Designing a nanobody against a Paenibacillus acyl carrier protein

The starting design is a nanobody that sits against a largely helical acyl carrier protein from Paenibacillus, using its three CDR loops and one face of its framework. The structures and binding effects described here are predicted by computer, not measured at the bench.

Target sequence: MEKEMIIEEIKEMLRSGLASSTITDEIHEDTSLLRDVGLDSVQLIELVVVIEAKLDLPIFNEDLNASLFDRFGSLVDFIHSKLLQRQV

Starting nanobody: QVQLVESGGGSVQAGGSLRLSCAASGSTFPLDSMGWYRQAPGKQRELVAAILISGRLYYADFVKGRFTISRDNAKNTVYLQMNSLKPEDTAVYYCKATEADGNNPGGFYQYWGQGTQVTVSS

Co-folded model of the target and the binder:
């Protein structure tokens, strides 16, 4: 799955109840889901669950770090890397 | 400190049913997310189903129509009703619970159970 497709999948997840379409349309690689979109920890928990369910991609404690949700590009890169490891 | 204890696993013939339970102790408040994950030999652990404190449900695509997740917030317990079981459902099933860190924006804690074996014979 290419990064552009990952970006659109995450944006759809956000539009499904976590963020407005207007805010979601403005997301770019330097956007903070915490500061710019304004997701709280409970909403981030939901986002992780949706990613795991829709992309069939487990996210473990050791994969989580403080910056993962501070920069949208970092989240996209993390997902892309995990999907590449799975598709060997 | 939250501790998770799974029960209800076992062996069943294809087409059968099992009901898994996972009780959380060490918290007086309902957890923000509870769910079931599974890992078959030689495969990565994968989400089966999750239920949020809001009541919102998520299922993996392979589960649709066969399994039902529910929770009892008063008991801090999550259930997985598994119907129409197939040999490919054979795995260790793990309970996970997630709790938001009220003092650290964007932080949360994840807790895992020890797992319960489900074996489905053809």
């Amino acid at each position: 799955m290419e990064k552009e497709m990952i970006i659109e999948e995450i944006k759809e997840m956000l539009r499904s109840g976590l963020a407005s379409s207007t805010i979601t349309d403005e997301i770019h690689e330097d956007t903070s889901l915490l500061r710019d979109v304004g997701l709280d920890s409970v909403q981030l928990i939901e986002l992780v669950v949706v990613i795991e369910a829709k992309l069939d991609l487990p996210i473990f404690n050791e994969d989580l770090n403080a910056s993962l949700f501070d920069r949208f590009g970092s989240l996209v890169d993390f997902i892309h890397s995990k999907l590449l490891q799975r598709q060997v | 400190q939250v501790q998770l204890v799974e029960s209800g696993g076992g062996s069943v013939q294809a087409g059968g049913s099992l009901r898994l339970s996972c009780a959380a102790s060490g918290s007086t408040f309902p957890l923000d997310s509870m769910g079931w994950y599974r890992q078959a030999p030689g495969k990565q652990r994968e989400l089966v189903a999750a239920i949020l404190i809001s009541g919102r449900l998520y299922y993996a695509d392979f589960v649709k129509g066969r399994f039902t997740i529910s929770r009892d917030n008063a008991k801090n317990t999550v259930y997985l009703q598994m119907n129409s079981l197939k040999p490919e459902d054979t795995a260790v099933y793990y309970c996970k619970a997630t709790e938001a860190d009220g003092n650290n924006p964007g932080g949360f804690y994840q807790y895992w159970g020890q797992g319960t074996q489900v074996t489905v014979s053809s």

Residues are numbered sequentially along each chain, not by an antibody scheme. In CDR3, the binder's Phe108 rests on a hydrophobic patch formed by target Leu44, Ile45, Leu64 and Phe69, while Gly106 and Gln110 hydrogen-bond to target Ser41 and Asn61. The binder's Arg56 and Tyr58 engage target Glu46, and its Tyr37 and Lys96 engage target Glu52. Framework Arg45 and Trp112 lie against target Phe60. Every substitution below is in the binder.

1. Is predicted binding diminished in the variant with Leu52Trp, Gly106Phe and Gln110Ser? Yes, greatly. Originally Leu52 in CDR2 lies against target Glu46, and Gly106 and Gln110 hold target Ser41 and Asn61. The variant has no reliable placement on the target. Two bulky rings may crowd the interface, but no single substitution can be blamed.

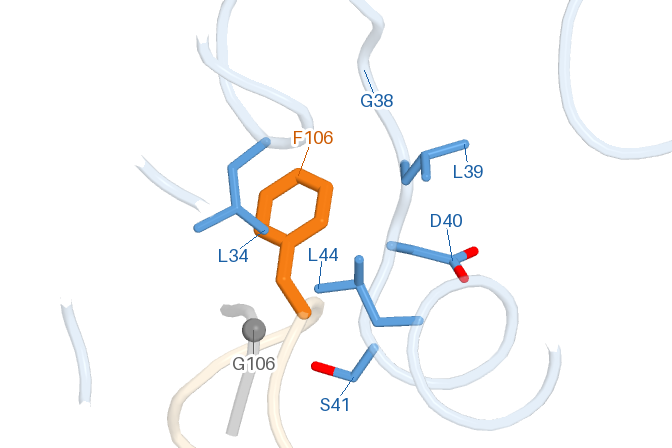
Gly106Phe, overlaid on the earlier design's pose near target Leu34, Asp40, Ser41 and Leu44, with the old side chain gray, the new one orange and target residues blue. Throughout, dashed lines are the polar contacts of just the one model drawn; the text follows the consensus of the predictions, so the two can differ.

2. Would the Tyr59His variant be expected to bind less well than the best design so far? No, comparable binding is predicted, and Tyr59 stays. This CDR2 tyrosine has no lasting contact with the target, and histidine only grazes target Ala53, so the position probably contributes little.

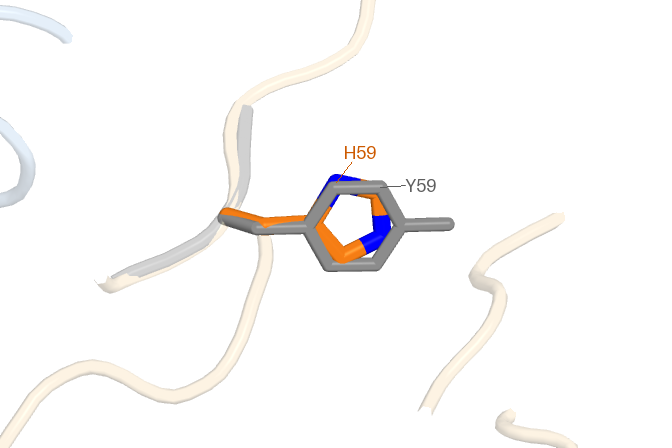
Tyr59His, with no target residue near enough to draw.

3. Following Tyr58Trp, Gly106Asn and Gly107Arg, how does the binder compare with the best design so far? It is predicted to bind far worse. Tyr58 normally hydrogen-bonds to target Glu46 and covers Val49 and Val50, while both glycines lie by target Ser41. The new contacts are uncertain, but tryptophan lacks tyrosine's hydroxyl, and replacing glycines can restrict a loop's shape.

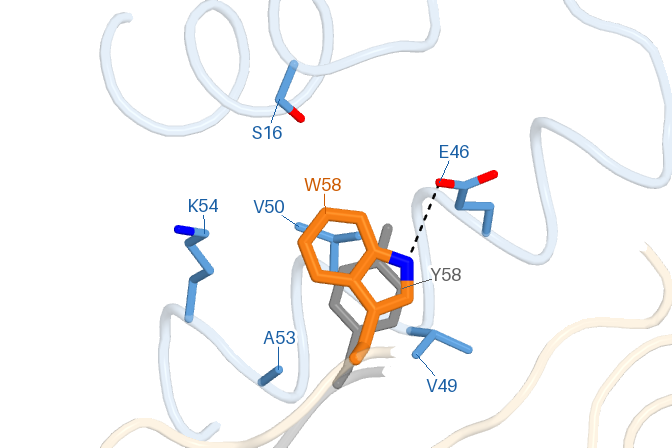
Tyr58Trp beside target Glu46, Val49, Val50 and Ala53.

4. Is Thr98Gln an upgrade? Yes, a predicted upgrade, and it becomes the best design so far. Both side chains at this CDR3 position pack against target Ile45, but the binder's Lys96 now gains a hydrogen bond to the backbone of target Ile59. The longer glutamine may help indirectly, by adjusting how the loop sits.

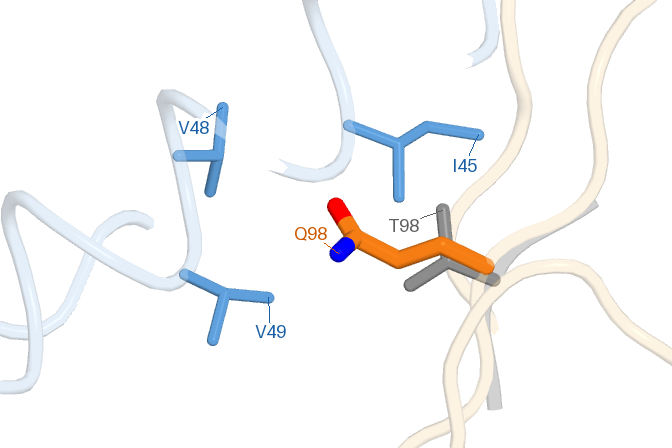
Thr98Gln beside target Ile45, Val48 and Val49.

5. I only have budget for variants that improve predicted binding. Does Gln110Ile qualify? It doesn't; predicted binding is flat, so glutamine stays. Gln110 now hydrogen-bonds to the backbone of target Ile59 and Asn61 and leans on Leu64. Isoleucine keeps the bond from its own backbone to Asn61 and packs against target Ile59, Phe60, Asn61 and Leu64. Hydrophobic contact seems to compensate for the lost side-chain bonds.

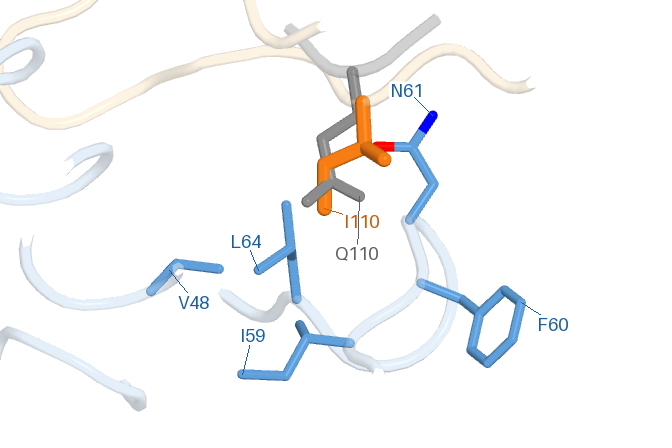
Gln110Ile among target Ile59, Phe60, Asn61 and Leu64.

6. Is predicted binding diminished in the Gln110Leu variant? No, it is about the same, and the substitution is not kept. Leucine also gives up glutamine's side-chain hydrogen bonds, retains the backbone bond to target Asn61, and nestles against Phe60, Asn61 and Leu64. This looks like the same even trade.

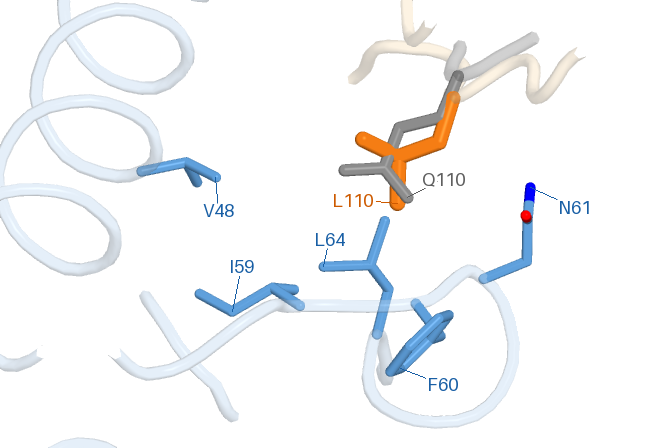
Gln110Leu among target Ile59, Phe60, Asn61 and Leu64.

7. Would the variant with Ser33Thr, Tyr58Thr and Gly106Asp be expected to bind less well than the best design so far? Yes, much weaker binding is predicted. Ser33 in CDR1 only brushes target Ile45 and Val49, whereas Tyr58 and Gly106 bond to target Glu46 and Ser41. No dependable arrangement emerges for the variant. Threonine may be too short to replace tyrosine, and aspartate may sit poorly near an acidic surface.

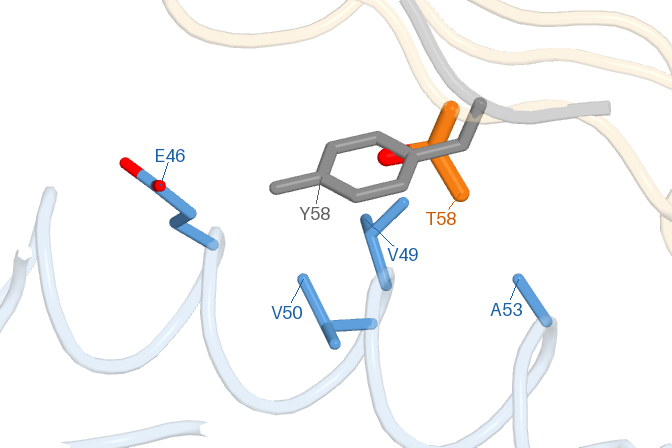
Tyr58Thr beside target Glu46, Val49, Val50 and Ala53.

8. Following Ser33Lys, Gly106Arg and Gln110Arg, how does the binder compare with the best design so far? Its predicted binding is far worse. The original residues lie by target Ile45, Ser41 and Asn61 respectively, and the variant cannot be positioned with confidence. Positive charge might seem to suit an acidic target, but these long side chains probably fit badly at close, uncharged contacts.

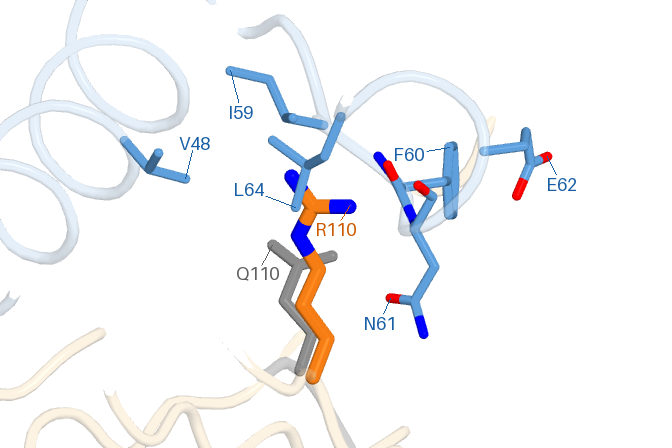
Gln110Arg, overlaid on the earlier design's pose near target Ile59, Phe60, Asn61, Glu62 and Leu64.

9. Is the combination of Asp32Glu, Pro105Leu and Phe108Tyr an upgrade? No, a large predicted downgrade. Glu32 adds target Val42 to its Ile45 contact, and position 105 remains peripheral. Tyr108 keeps target Ile45 and Leu64 but loses Leu44, Val48 and Phe69, suggesting that a hydroxyl suits this oily patch poorly. The binder also loses Lys96's bond to target Ile59 and Leu47's contact with target Glu52.

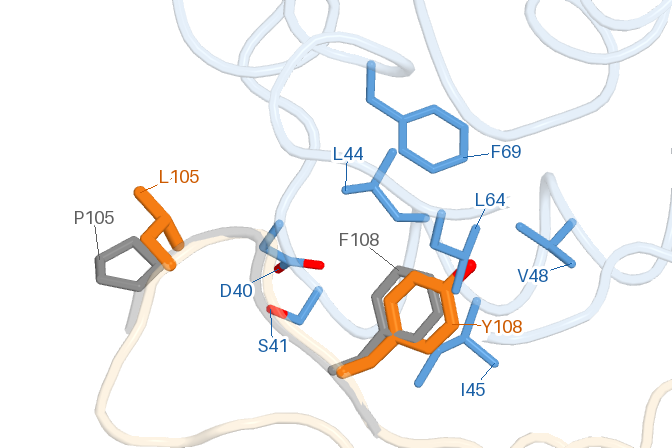
Phe108Tyr and Pro105Leu near target Ser41, Leu44, Ile45, Val48, Leu64 and Phe69.

10. On a budget that covers only improvements, does the variant with Asp32Asn, Glu99Gln and Gly107Glu qualify? It qualifies; predicted binding goes up, and all three join Gln98 in the best design so far. Position 32 still rests on target Ile45, position 99 still skims it, and position 107 keeps a backbone bond to target Ser41. The binder's Ala100 newly packs against Ser41. Removing negative charges beside hydrophobic Ile45 may help, though the individual contributions are unknown.

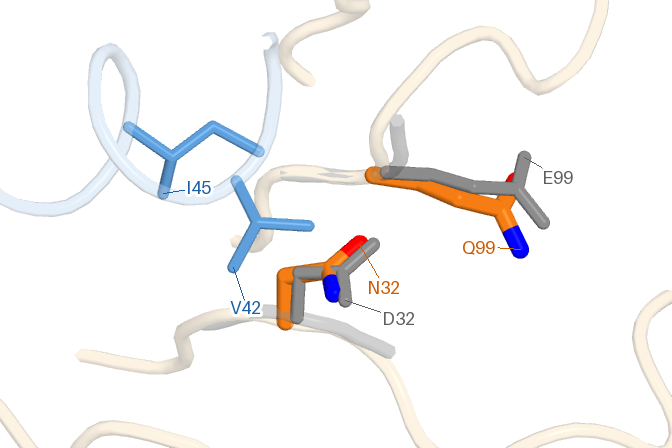
Asp32Asn and Glu99Gln near target Val42 and Ile45.

11. Is predicted binding diminished with Tyr58Thr, Gln99Arg and Asn104Ile? Yes, sharply. Thr58 loses the hydrogen bond to target Glu46 and the packing on Val49 and Val50, only grazing Val49 and Ala53. Positions 99 and 104 remain marginal, by target Ile45 and Ser41. Losing the tyrosine is the likeliest cause, though it is not tested alone.

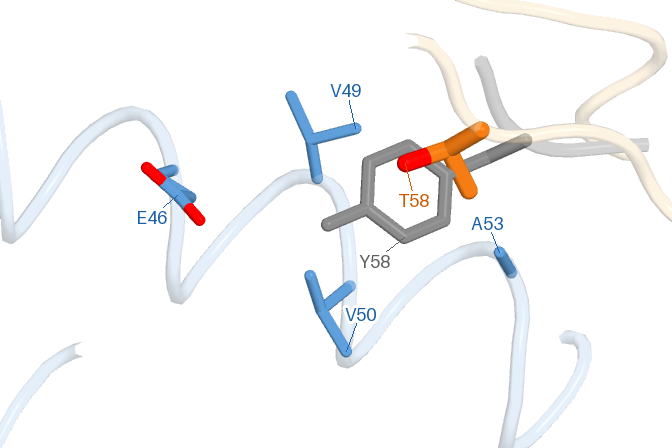
Tyr58Thr near target Glu46, Val49, Val50 and Ala53.

12. Would the variant with Asn32Asp, Asp101Tyr and Pro105Ala be expected to bind less well than the best design so far? Yes, far weaker binding is predicted. Asp32 still meets target Ile45, position 101 loses its faint contact with target Ser41, and Ala105 only brushes the surface. The binder's Tyr58 gains packing on target Glu46, but Glu107 releases target Ser41 and Phe108 leaves target Val48. CDR3 may have shifted, or the restored charge may be costly.

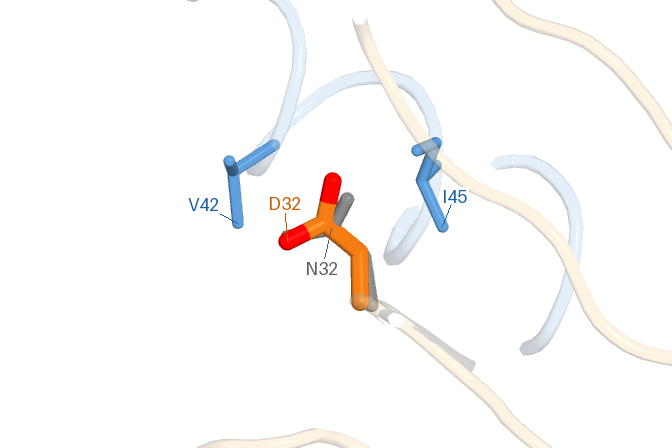
Asn32Asp near target Val42 and Ile45.

13. Following Leu52Pro, Pro105Asp and Phe108Tyr, how does the binder compare with the best design so far? It is expected to bind much worse. Pro52 still touches target Glu46, to which the binder's Ser54 gains a hydrogen bond, and Asp105 stays peripheral. Tyr108 again loses target Leu44, Val48 and Phe69, reinforcing the suspicion about its hydroxyl. The binder's Leu47 and Glu107 also lose their holds on target Glu52 and Ser41.

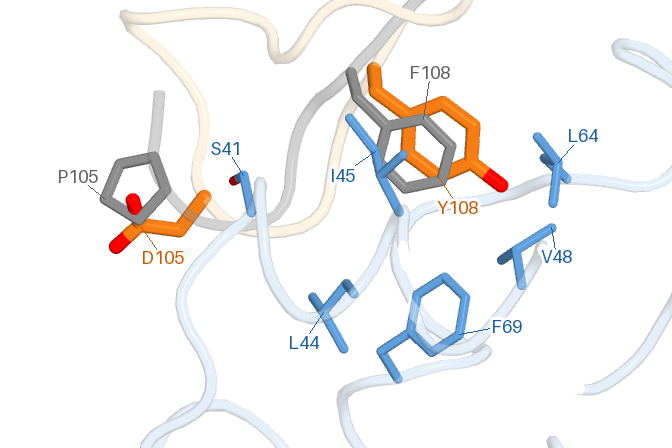
Phe108Tyr and Pro105Asp near target Ser41, Leu44, Ile45, Val48, Leu64 and Phe69.

14. Is the combination of Asn32Asp, Pro105Ile and Gly106Ala an upgrade? No, a steep predicted downgrade. Asp32 stays on target Ile45. Ile105 gains packing on target Asp40 and a backbone bond to Ser41, while Ala106 trades its Ser41 bond for target Leu34 and Ala66. The binder's Tyr58 adds packing on target Glu46, but Glu107 loses target Ser41 and Phe108 loses target Phe69. The new contacts apparently do not make up for a rearranged loop.

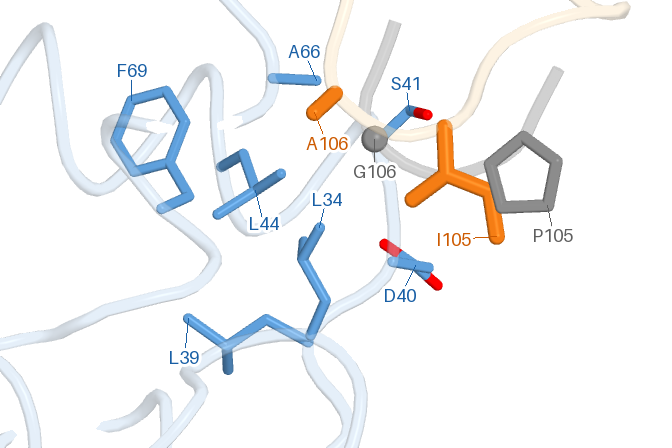
Gly106Ala and Pro105Ile near target Leu34, Asp40, Ser41, Ala66 and Phe69.

15. If I can only pay for improvements, does the variant with Ser33Asn, Tyr58Thr and Gly106Ala qualify? It doesn't; predicted binding falls a long way. Asn33 packs more closely on target Ile45, but Thr58 loses target Glu46, Val49 and Val50, and Ala106 loses target Ser41. Contacts appear elsewhere, including a backbone bond from the binder's Pro105 to Ser41, while its Lys96, Glu107 and Phe108 lose target Ile59, Ser41 and Val48 respectively. Weakening CDR2 and CDR3 together probably outweighs the gains.

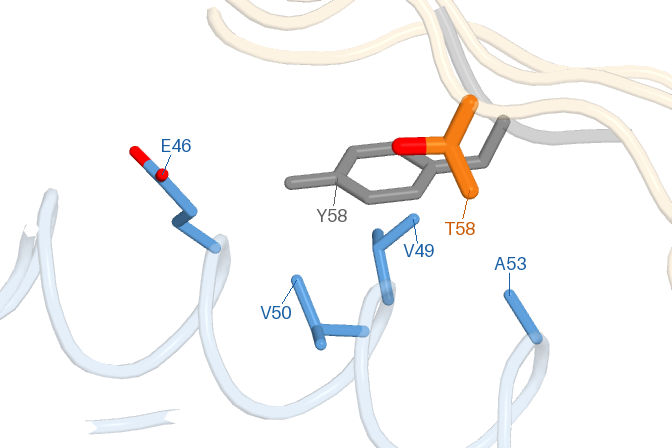
Tyr58Thr close to target Glu46, Val49, Val50 and Ala53.

16. Is predicted binding diminished in the Gln110Val variant? Yes, severely. Valine keeps the backbone bond to target Asn61 and packs against it, but loses glutamine's side-chain bonds and its contact with target Leu64. Unlike isoleucine and leucine, it seems too short to compensate by reaching Phe60 and Leu64.

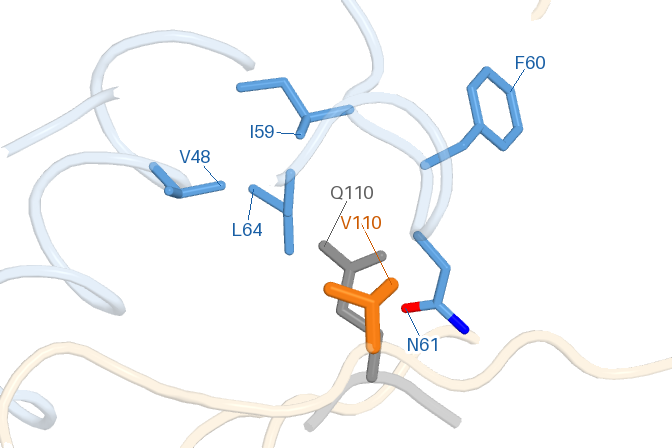
Gln110Val beside target Ile59, Phe60, Asn61 and Leu64.

17. Would the variant with Ser33Asn, Pro105Ile and Gln110Val be expected to bind less well than the best design so far? Yes, much weaker binding is predicted. Asn33 settles on target Ile45 and Ile105 stays marginal, while Val110 touches target Asn61 without any hydrogen bond. The binder's Glu107 loses target Ser41, and Phe108 loses target Leu44. Valine is already costly alone, and its companions do not rescue it.

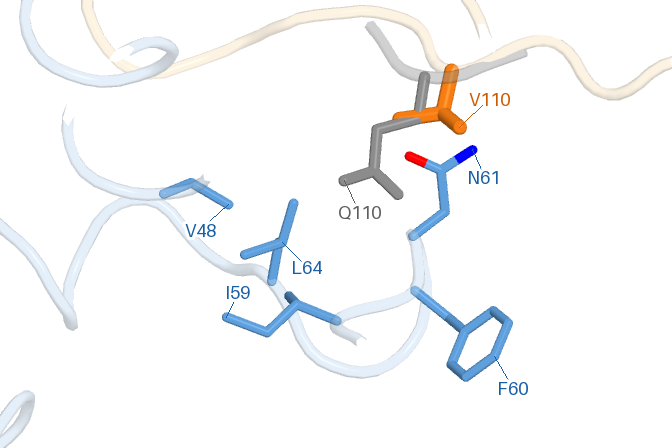
Gln110Val near target Val48, Ile59, Phe60, Asn61 and Leu64.

The best design overall is variant 10, carrying Asp32Asn, Thr98Gln, Glu99Gln and Gly107Glu. It is predicted to bind far better than the start, with moderate confidence in the modelled interface.

Final nanobody: QVQLVESGGGSVQAGGSLRLSCAASGSTFPLNSMGWYRQAPGKQRELVAAILISGRLYYADFVKGRFTISRDNAKNTVYLQMNSLKPEDTAVYYCKAQQADGNNPGEFYQYWGQGTQVTVSS

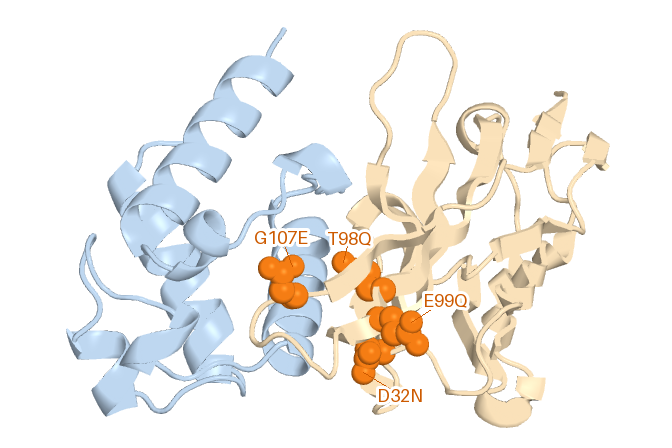
The whole final complex, with the target pale blue, the binder pale orange and the side chains that differ from the start as orange spheres.

For this target, the predictions favor aromatic anchors supported by polar contacts: Phe108 on the target's hydrophobic patch, and Tyr58 spanning target Glu46, Val49 and Val50. The binder's Arg56 and Lys96 supply salt bridges to target Glu46 and Glu52, and Tyr37 and Trp112 meet target Glu52 and Phe60, though these four are never varied. Position 110 needs enough reach to meet target Leu64, which glutamine, isoleucine and leucine all provide. Beside target Ile45, glutamine is favored over threonine at 98, and neutral amides at 32 and 99 accompany Glu107 in the best design.

The predictions argue against valine at 110. They also caution against replacing Tyr58, Pro105 or Gly106, or adding a hydroxyl to Phe108, although that evidence comes only from variants with several substitutions.